# Recognition of an MbtH protein by a nanobody

The target, an MbtH protein from Actinomycetes: MNDGISRYAVLVNDAGQHALHPQDAGPPRGWHAAGFSGSEEECARYVDEHWTDTRPLHLRRRAGERHA

The starting binder, a nanobody (VHH): QVQLQESGGGLVQAGGSLRLSCAASGRSFSDYTMGWFRQAPGKEREFVATILGSGRRTYYTDSVKGRFTISRDNAKNTVYLQMNSLKPDDTAVYYCAAPLIFVFGRYDEDNYDYWGQGTQVTVSS

The site combines strand residues of the target (Tyr8, Leu11 and Gln17 through Pro22) with a helical face (Glu40, Glu41, Ala44, Arg45, Val47 and Asp48). Target loops contribute Ala25, Pro28, Trp31 and Trp51.

In the starting design, the binder's CDR3 lies along a target strand, with backbone hydrogen bonds from Phe102 to target Leu20 and from Phe104 to target His18. CDR2 faces the acidic residues of the helix, while CDR1 reaches target Ser6, Tyr8 and Pro22.

All structures and outcomes here are computed predictions, untested by experiment. Numbering runs sequentially along each chain and follows no antibody scheme. Each design is made from the current lead, the best so far, and compared with it.

## Loop contacts across the site

For binding to the target, Ser54Lys together with Val103Trp is predicted to be harmful. In CDR2, Ser54 hydrogen-bonds to target Glu40 through both backbone and side chain. Lysine keeps the backbone bond, but its side chain bonds instead to the backbone of target Ile5. In CDR3, Val103 rests against target Gln17 and Trp31, whereas tryptophan lies on target Ala19 and Leu20. The binder shifts, and its Ile101 loses its packing. Either replacement could be responsible, and neither is kept.

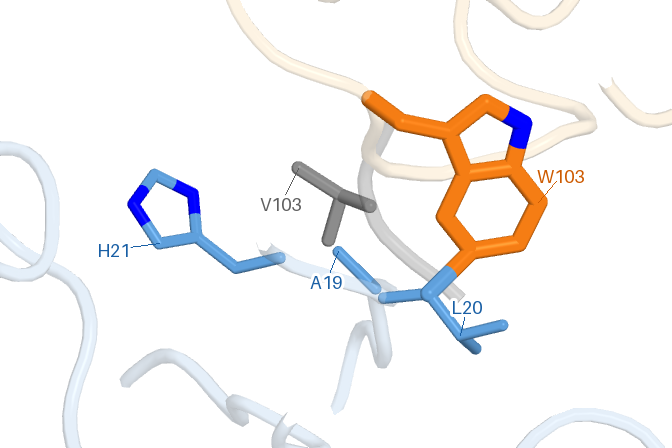
Val103Trp near target Ala19, Leu20 and His21, with the old binder laid onto the new pose, the old side chain gray, the new one orange and target residues blue. Here and below, any dashes link polar atoms that lie close in one sampled model; the description keeps to bonds found in a majority of the models.

The next design carries Tyr32Leu and Leu52Asn; predicted binding is diminished. In the current lead, Tyr32 of CDR1 lies against target Pro22, and Leu52 of CDR2 against target Glu40. The replacements remove an aromatic ring and make a nonpolar side chain polar, which may weaken that packing. The new binder cannot be placed reliably, so the explanation is tentative. The starting design remains the lead.

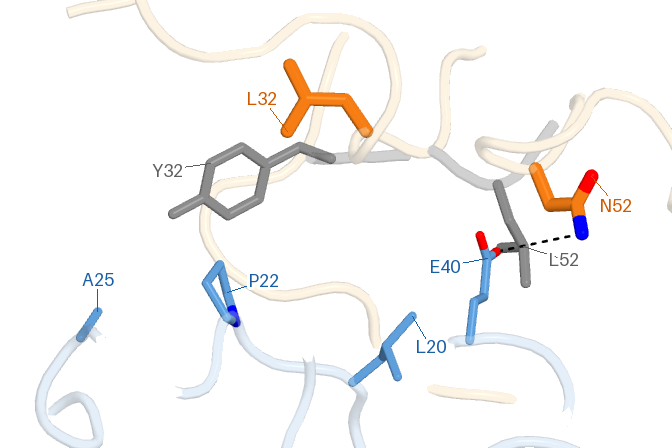
Leu52Asn and Tyr32Leu with target Leu20, Pro22, Ala25 and Glu40.

There is reason to expect that Arg106Lys makes binding neither stronger nor weaker. This CDR3 arginine only grazes target Gln17 and Pro56, and lysine still brushes Gln17. With the charge conserved and so little contact at stake, the exchange probably has little to disturb. The current lead keeps arginine.

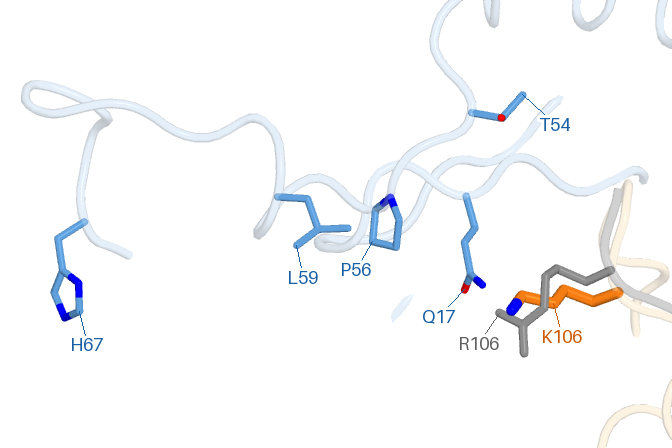
Arg106Lys with target Gln17, Thr54, Pro56, Leu59 and His67.

For binding to the target, Leu52Ile is computed to be detrimental. Leucine leans on target Glu40, while the isoleucine design finds no dependable binding position. The two side chains match in size and nonpolar character, but isoleucine branches next to the backbone, which suggests that shape matters at this point in CDR2. Leucine stays.

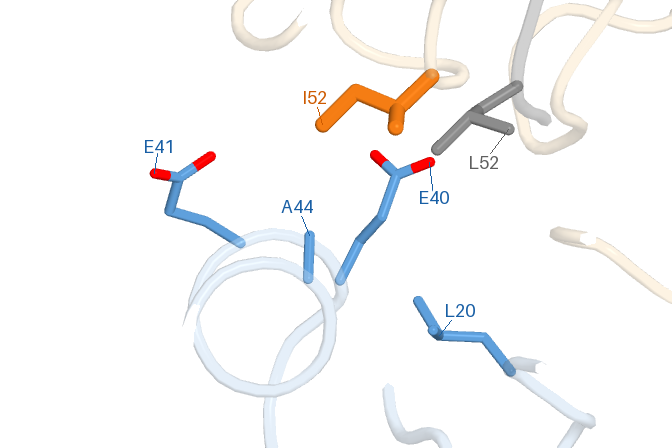
Leu52Ile with target Leu20, Glu40, Glu41 and Ala44.

## CDR3 along the target strand

A further design carries Phe104Asp; modelled binding is reduced. The binder's phenylalanine spans strand and helix, touching target His18, Ala19, Leu20, Ala44 and Val47. Aspartate retains only a glancing contact with His18. The binder moves, and the backbone bonds from its positions 102 and 104 disappear. A small, charged group is probably a poor partner for this largely nonpolar surface, and the replacement is dropped.

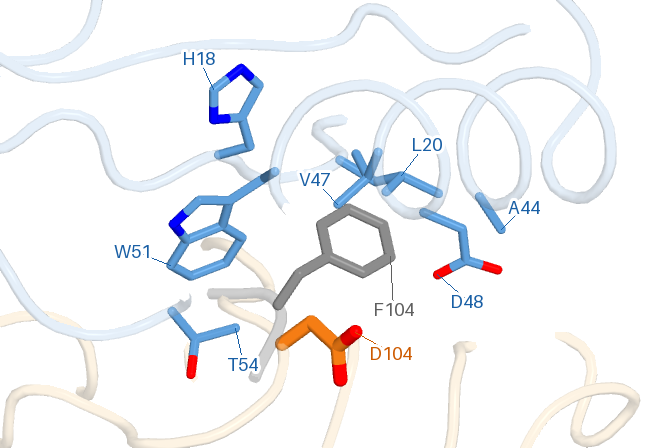
Phe104Asp with target His18, Leu20, Ala44, Val47, Asp48 and Trp51.

There is reason to expect that Ile101Met makes binding stronger. Isoleucine in this CDR3 position sits against target Ala19, Pro28 and Trp31. Methionine keeps these partners and adds target His21, although the binder's Val103 loses its contact with target Gln17. A longer, unbranched and flexible side chain plausibly fits more fully among these rings. The Met101 design becomes the current lead.

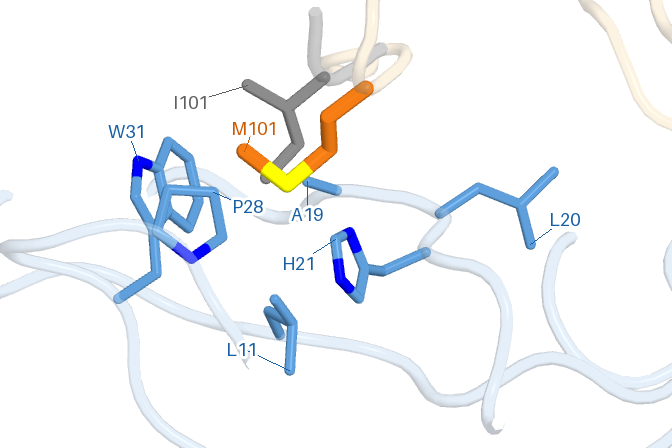
Ile101Met with target Leu11, Ala19, His21, Pro28 and Trp31.

## The surface between strand and helix

For binding to the target, Phe104Leu is predicted to be very harmful. Leucine still touches target Ala19 and Leu20, but gives up target His18 and the helix residues Ala44 and Val47. As the binder shifts, its backbone pairing with the strand is lost, and its Met101 leaves target Ala19 and Trp31. Nonpolar character alone seems insufficient without the reach and flat face of the phenyl ring. Phe104 is retained.

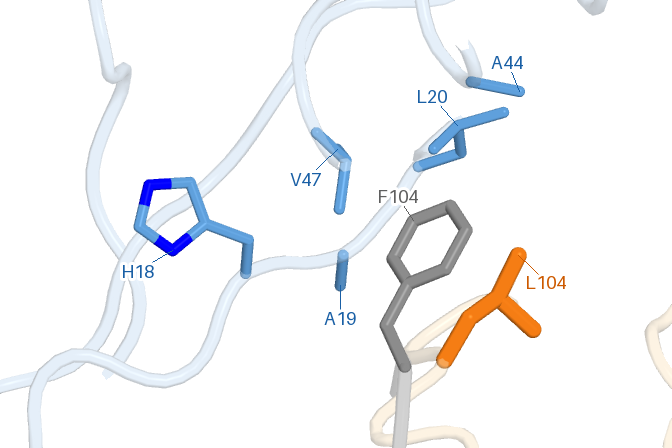
Phe104Leu with target His18, Ala19, Leu20, Ala44 and Val47.

Another design carries Gly53Tyr; predicted binding is preserved. In CDR2, glycine offers only a backbone hydrogen bond to target Glu40. Tyrosine keeps it and adds packing against target Tyr8, Leu20 and Glu40. There is apparently room for a ring, but the contacts do not explain why it brings no clear gain. The current lead is unchanged.

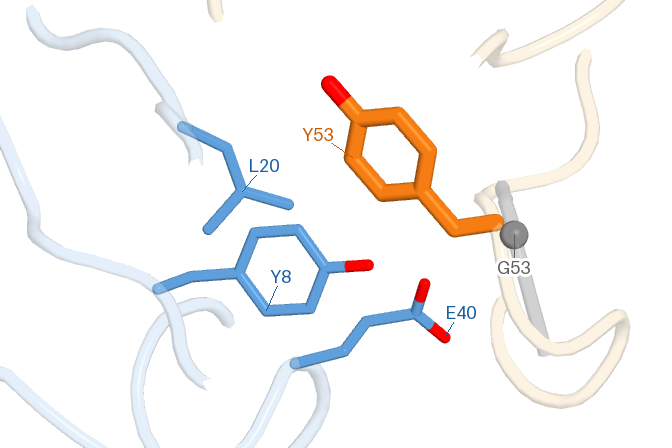
Gly53Tyr with target Tyr8, Leu20 and Glu40.

There is reason to expect that Phe104Ile makes binding much weaker. Of phenylalanine's partners, isoleucine keeps only target Leu20. Its backbone now bonds to that residue in place of target His18, taking the partner of the binder's Phe102. CDR3 thus slips out of register, and Met101 parts from target Ala19 and Trp31. A new hydrogen bond from binder Tyr59 to target Asp48 does not appear to compensate. The design is set aside.

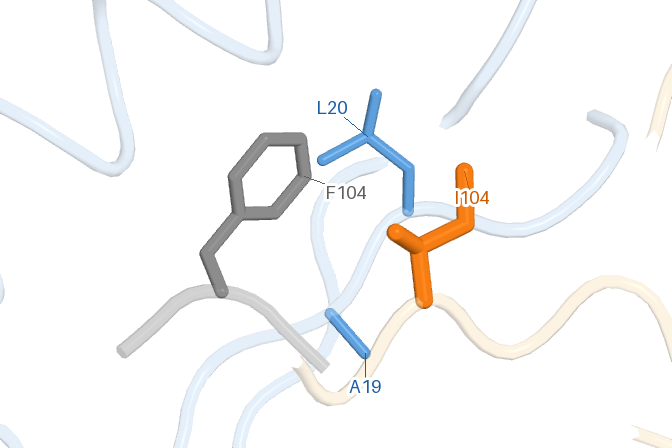
Phe104Ile near target Ala19 and Leu20, with the old binder laid onto the new pose.

For binding to the target, Asp31Pro combined with Phe104Trp is computed to be severely detrimental. In the current lead, Asp31 of CDR1 only skims target Tyr8; proline settles against target Ile5. Tryptophan at 104 contacts just target Ala19 and lacks the backbone bond to target His18. The binder is displaced, and its Met101 loses most of its packing. The indole may be too bulky for the space phenylalanine fills, although its effect cannot be separated from that of proline. Neither is carried forward.

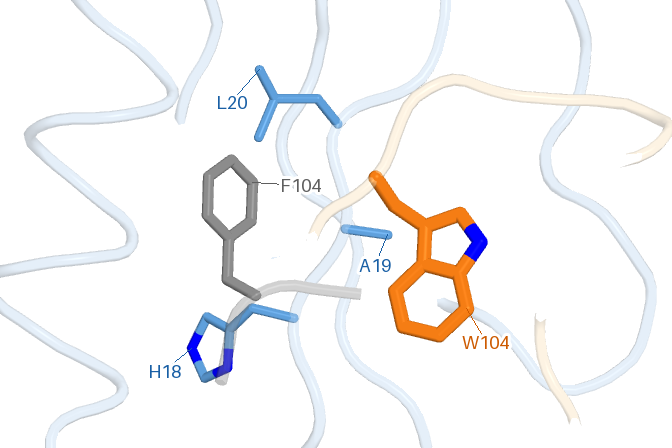
Phe104Trp near target His18, Ala19 and Leu20, with the old binder laid onto the new pose.

## The patch around target Trp31

The next design carries Val103Phe; modelled binding is diminished. The binder's valine rests on target Trp31, whereas phenylalanine loses that contact and merely brushes target Leu20 and His21. In the altered pose, binder Met101 leaves target Ala19 and Trp31, and binder Phe102 loses its backbone bond to the strand. As the earlier tryptophan also suggests, a large ring here may keep CDR3 from seating properly. Valine stays.

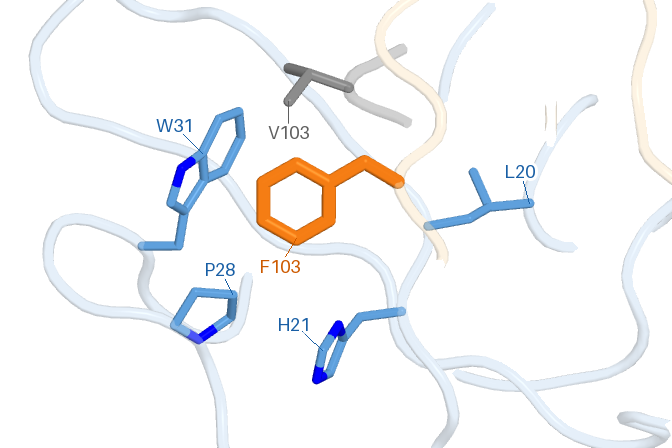
Val103Phe near target Leu20, His21, Pro28 and Trp31, with the old binder laid onto the new pose.

There is reason to expect that Met101Thr makes binding weaker. Threonine hydrogen-bonds to target His21 and still touches target Pro28, but the binder shifts and the packing with target Ala19 and Trp31 is gone. Across threonine, isoleucine and methionine, the predictions appear to reward nonpolar reach over an added polar bond. The current lead keeps methionine.

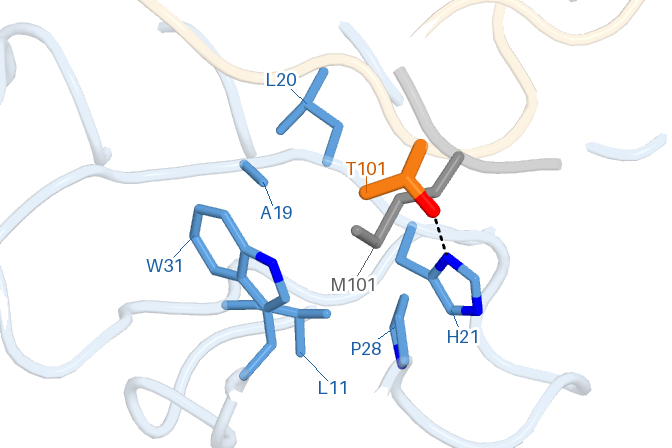
Met101Thr with target Leu11, Ala19, His21, Pro28 and Trp31.

## The acidic helix and the adjoining strand

For binding to the target, Arg57Ile is predicted to be very harmful. This CDR2 arginine forms salt bridges with target Glu41 and Asp48 and lies across Ala44 between them. Isoleucine touches target Glu40, Glu41 and Ala44 but offers no charge to the acidic groups. The binder moves and CDR3 loses its backbone pairing, which suggests that the salt bridges help position the whole nanobody. The replacement is dropped.

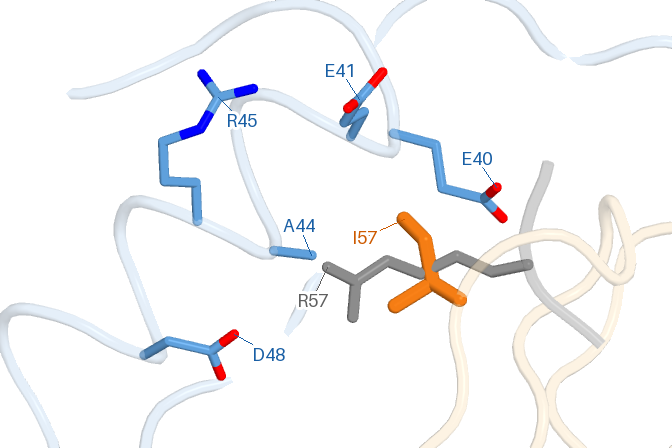
Arg57Ile with target Glu40, Glu41, Ala44, Arg45 and Asp48.

Another design joins Phe104Trp with Arg106Met; predicted binding is greatly diminished. In the current lead, Phe104 spans the target's strand and helix, and Arg106 lies against target Gln17. No trustworthy arrangement emerges for the new complex, so its contacts cannot explain the loss. Both designs containing Trp104 fare very poorly, which casts suspicion on tryptophan without isolating it. The lead is unchanged.

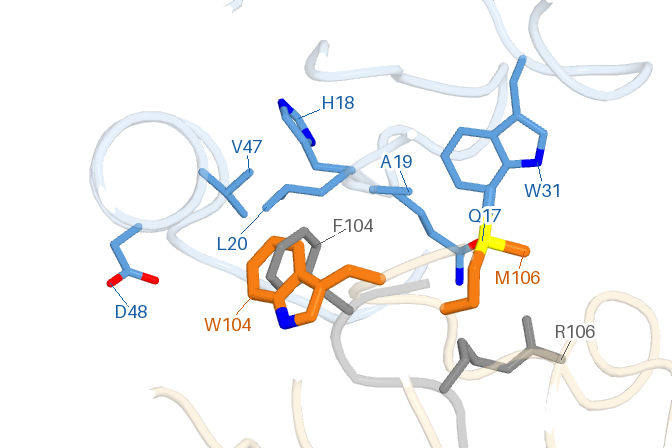
Phe104Trp and Arg106Met with target Gln17, His18, Ala19, Leu20, Trp31 and Val47.

There is reason to expect that Arg57Lys makes binding weaker. Lysine maintains the contact with target Ala44 and the salt bridge to target Asp48, but loses the bridge to target Glu41. The predicted penalty is smaller than with isoleucine, so positive charge seems to do part of the work. Arginine's longer reach and broad guanidinium group probably let it engage acidic residues two helical turns apart. Arg57 is retained.

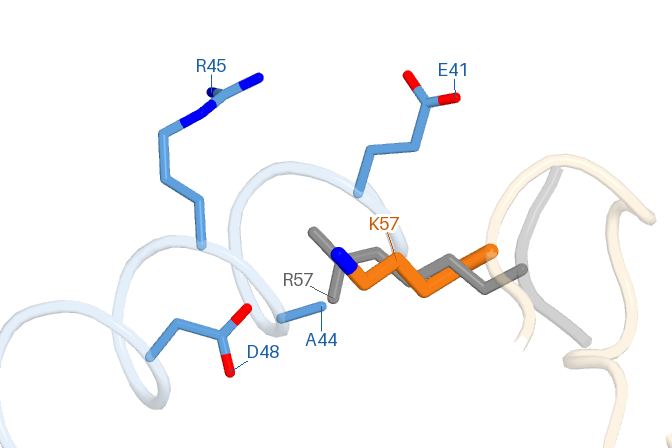
Arg57Lys with target Glu41, Ala44, Arg45 and Asp48.

## The surroundings of target Glu40

For binding to the target, Ser54Asn is computed to be detrimental. Asparagine keeps the backbone hydrogen bond to target Glu40 and lies against that residue, but does not reproduce serine's side-chain bond. The earlier lysine at this position loses the same interaction. A short hydroxyl seems well placed to meet the carboxylate, and serine stays.

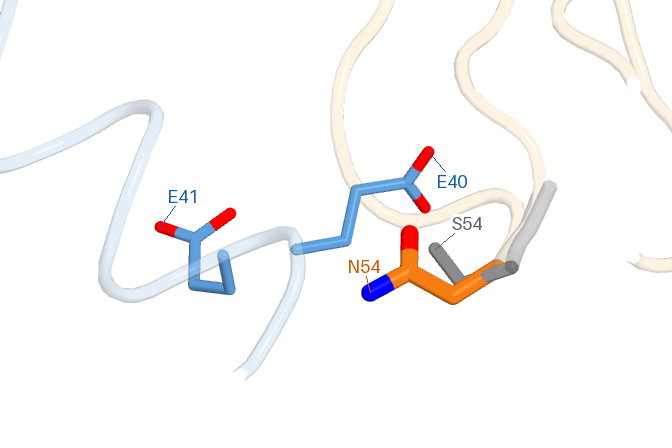
Ser54Asn with target Glu40 and Glu41.

A further design combines Gly53Tyr with Pro99Ala; predicted binding is enhanced. Where glycine offers only its backbone bond to target Glu40, tyrosine again adds packing against target Tyr8, Leu20 and Glu40, and now also hydrogen-bonds to the backbone of Leu20. Position 99 in CDR3 makes no persistent target contact as either proline or alanine, but its neighbor Leu100 gains a contact with target Pro22.

Because Gly53Tyr alone leaves the same lead about unchanged, Pro99Ala makes the difference in this setting. Removing the proline ring may let CDR3 adjust its shape. Alanine is never tried alone, so whether the gain also needs tyrosine is unknown. Both replacements are carried forward.

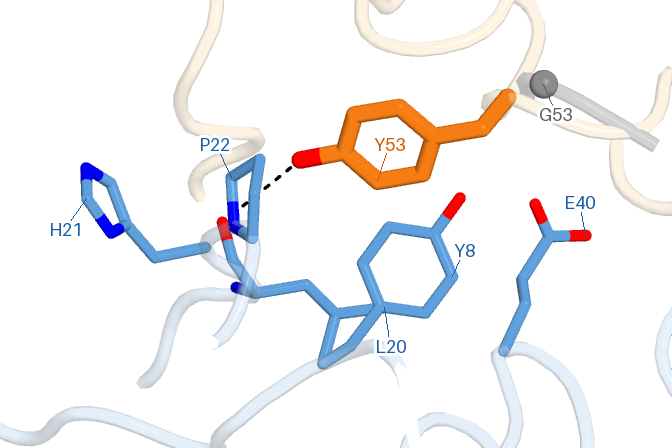
Gly53Tyr with target Tyr8, Leu20, His21, Pro22 and Glu40.

## The interface as a whole

The best design overall carries Gly53Tyr, Pro99Ala and Ile101Met. It is predicted to bind far better than the starting design, with moderate confidence in the modelled interface.

Its sequence: QVQLQESGGGLVQAGGSLRLSCAASGRSFSDYTMGWFRQAPGKEREFVATILYSGRRTYYTDSVKGRFTISRDNAKNTVYLQMNSLKPDDTAVYYCAAALMFVFGRYDEDNYDYWGQGTQVTVSS

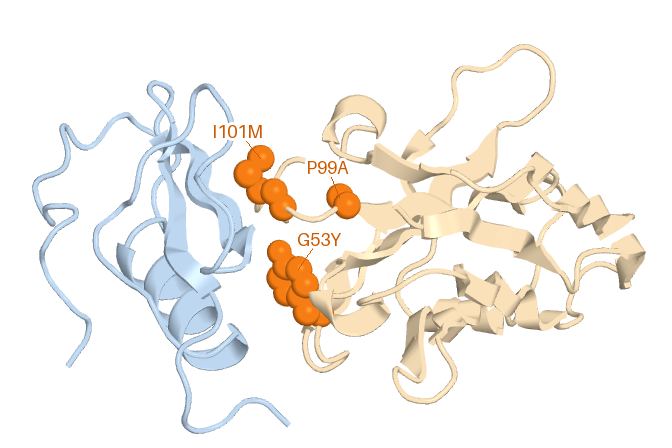
The whole final complex, with the target pale blue, the binder pale orange and the side chains that differ from the start as orange spheres.

The predictions favor a binder whose CDR3 pairs with the target strand, joining the backbone of position 102 to target Leu20 and that of 104 to target His18. Phenylalanine is preferred at 104, where it reaches across to the helix. Position 103 suits a compact valine against target Trp31, and 101 suits a long, flexible methionine among target Ala19, His21, Pro28 and Trp31. The peripheral position 106 accepts arginine or lysine.

In CDR2, the predictions favor arginine at 57 to bridge target Glu41 and Asp48, with serine at 54 and leucine at 52 to meet target Glu40. Tyrosine at 53, covering target Tyr8 and Leu20, is favored when CDR3 also carries alanine at 99.

They disfavor acidic or branched aliphatic residues at binder position 104, and probably tryptophan as well. Also to be avoided are large rings at 103, a short polar residue at 101, longer side chains at 54 and loss of charge at 57. Even conservative exchanges at 52 and 57 carry a predicted cost. The favored designs add contacts while leaving the strand pairing and the salt bridges to the helix in place.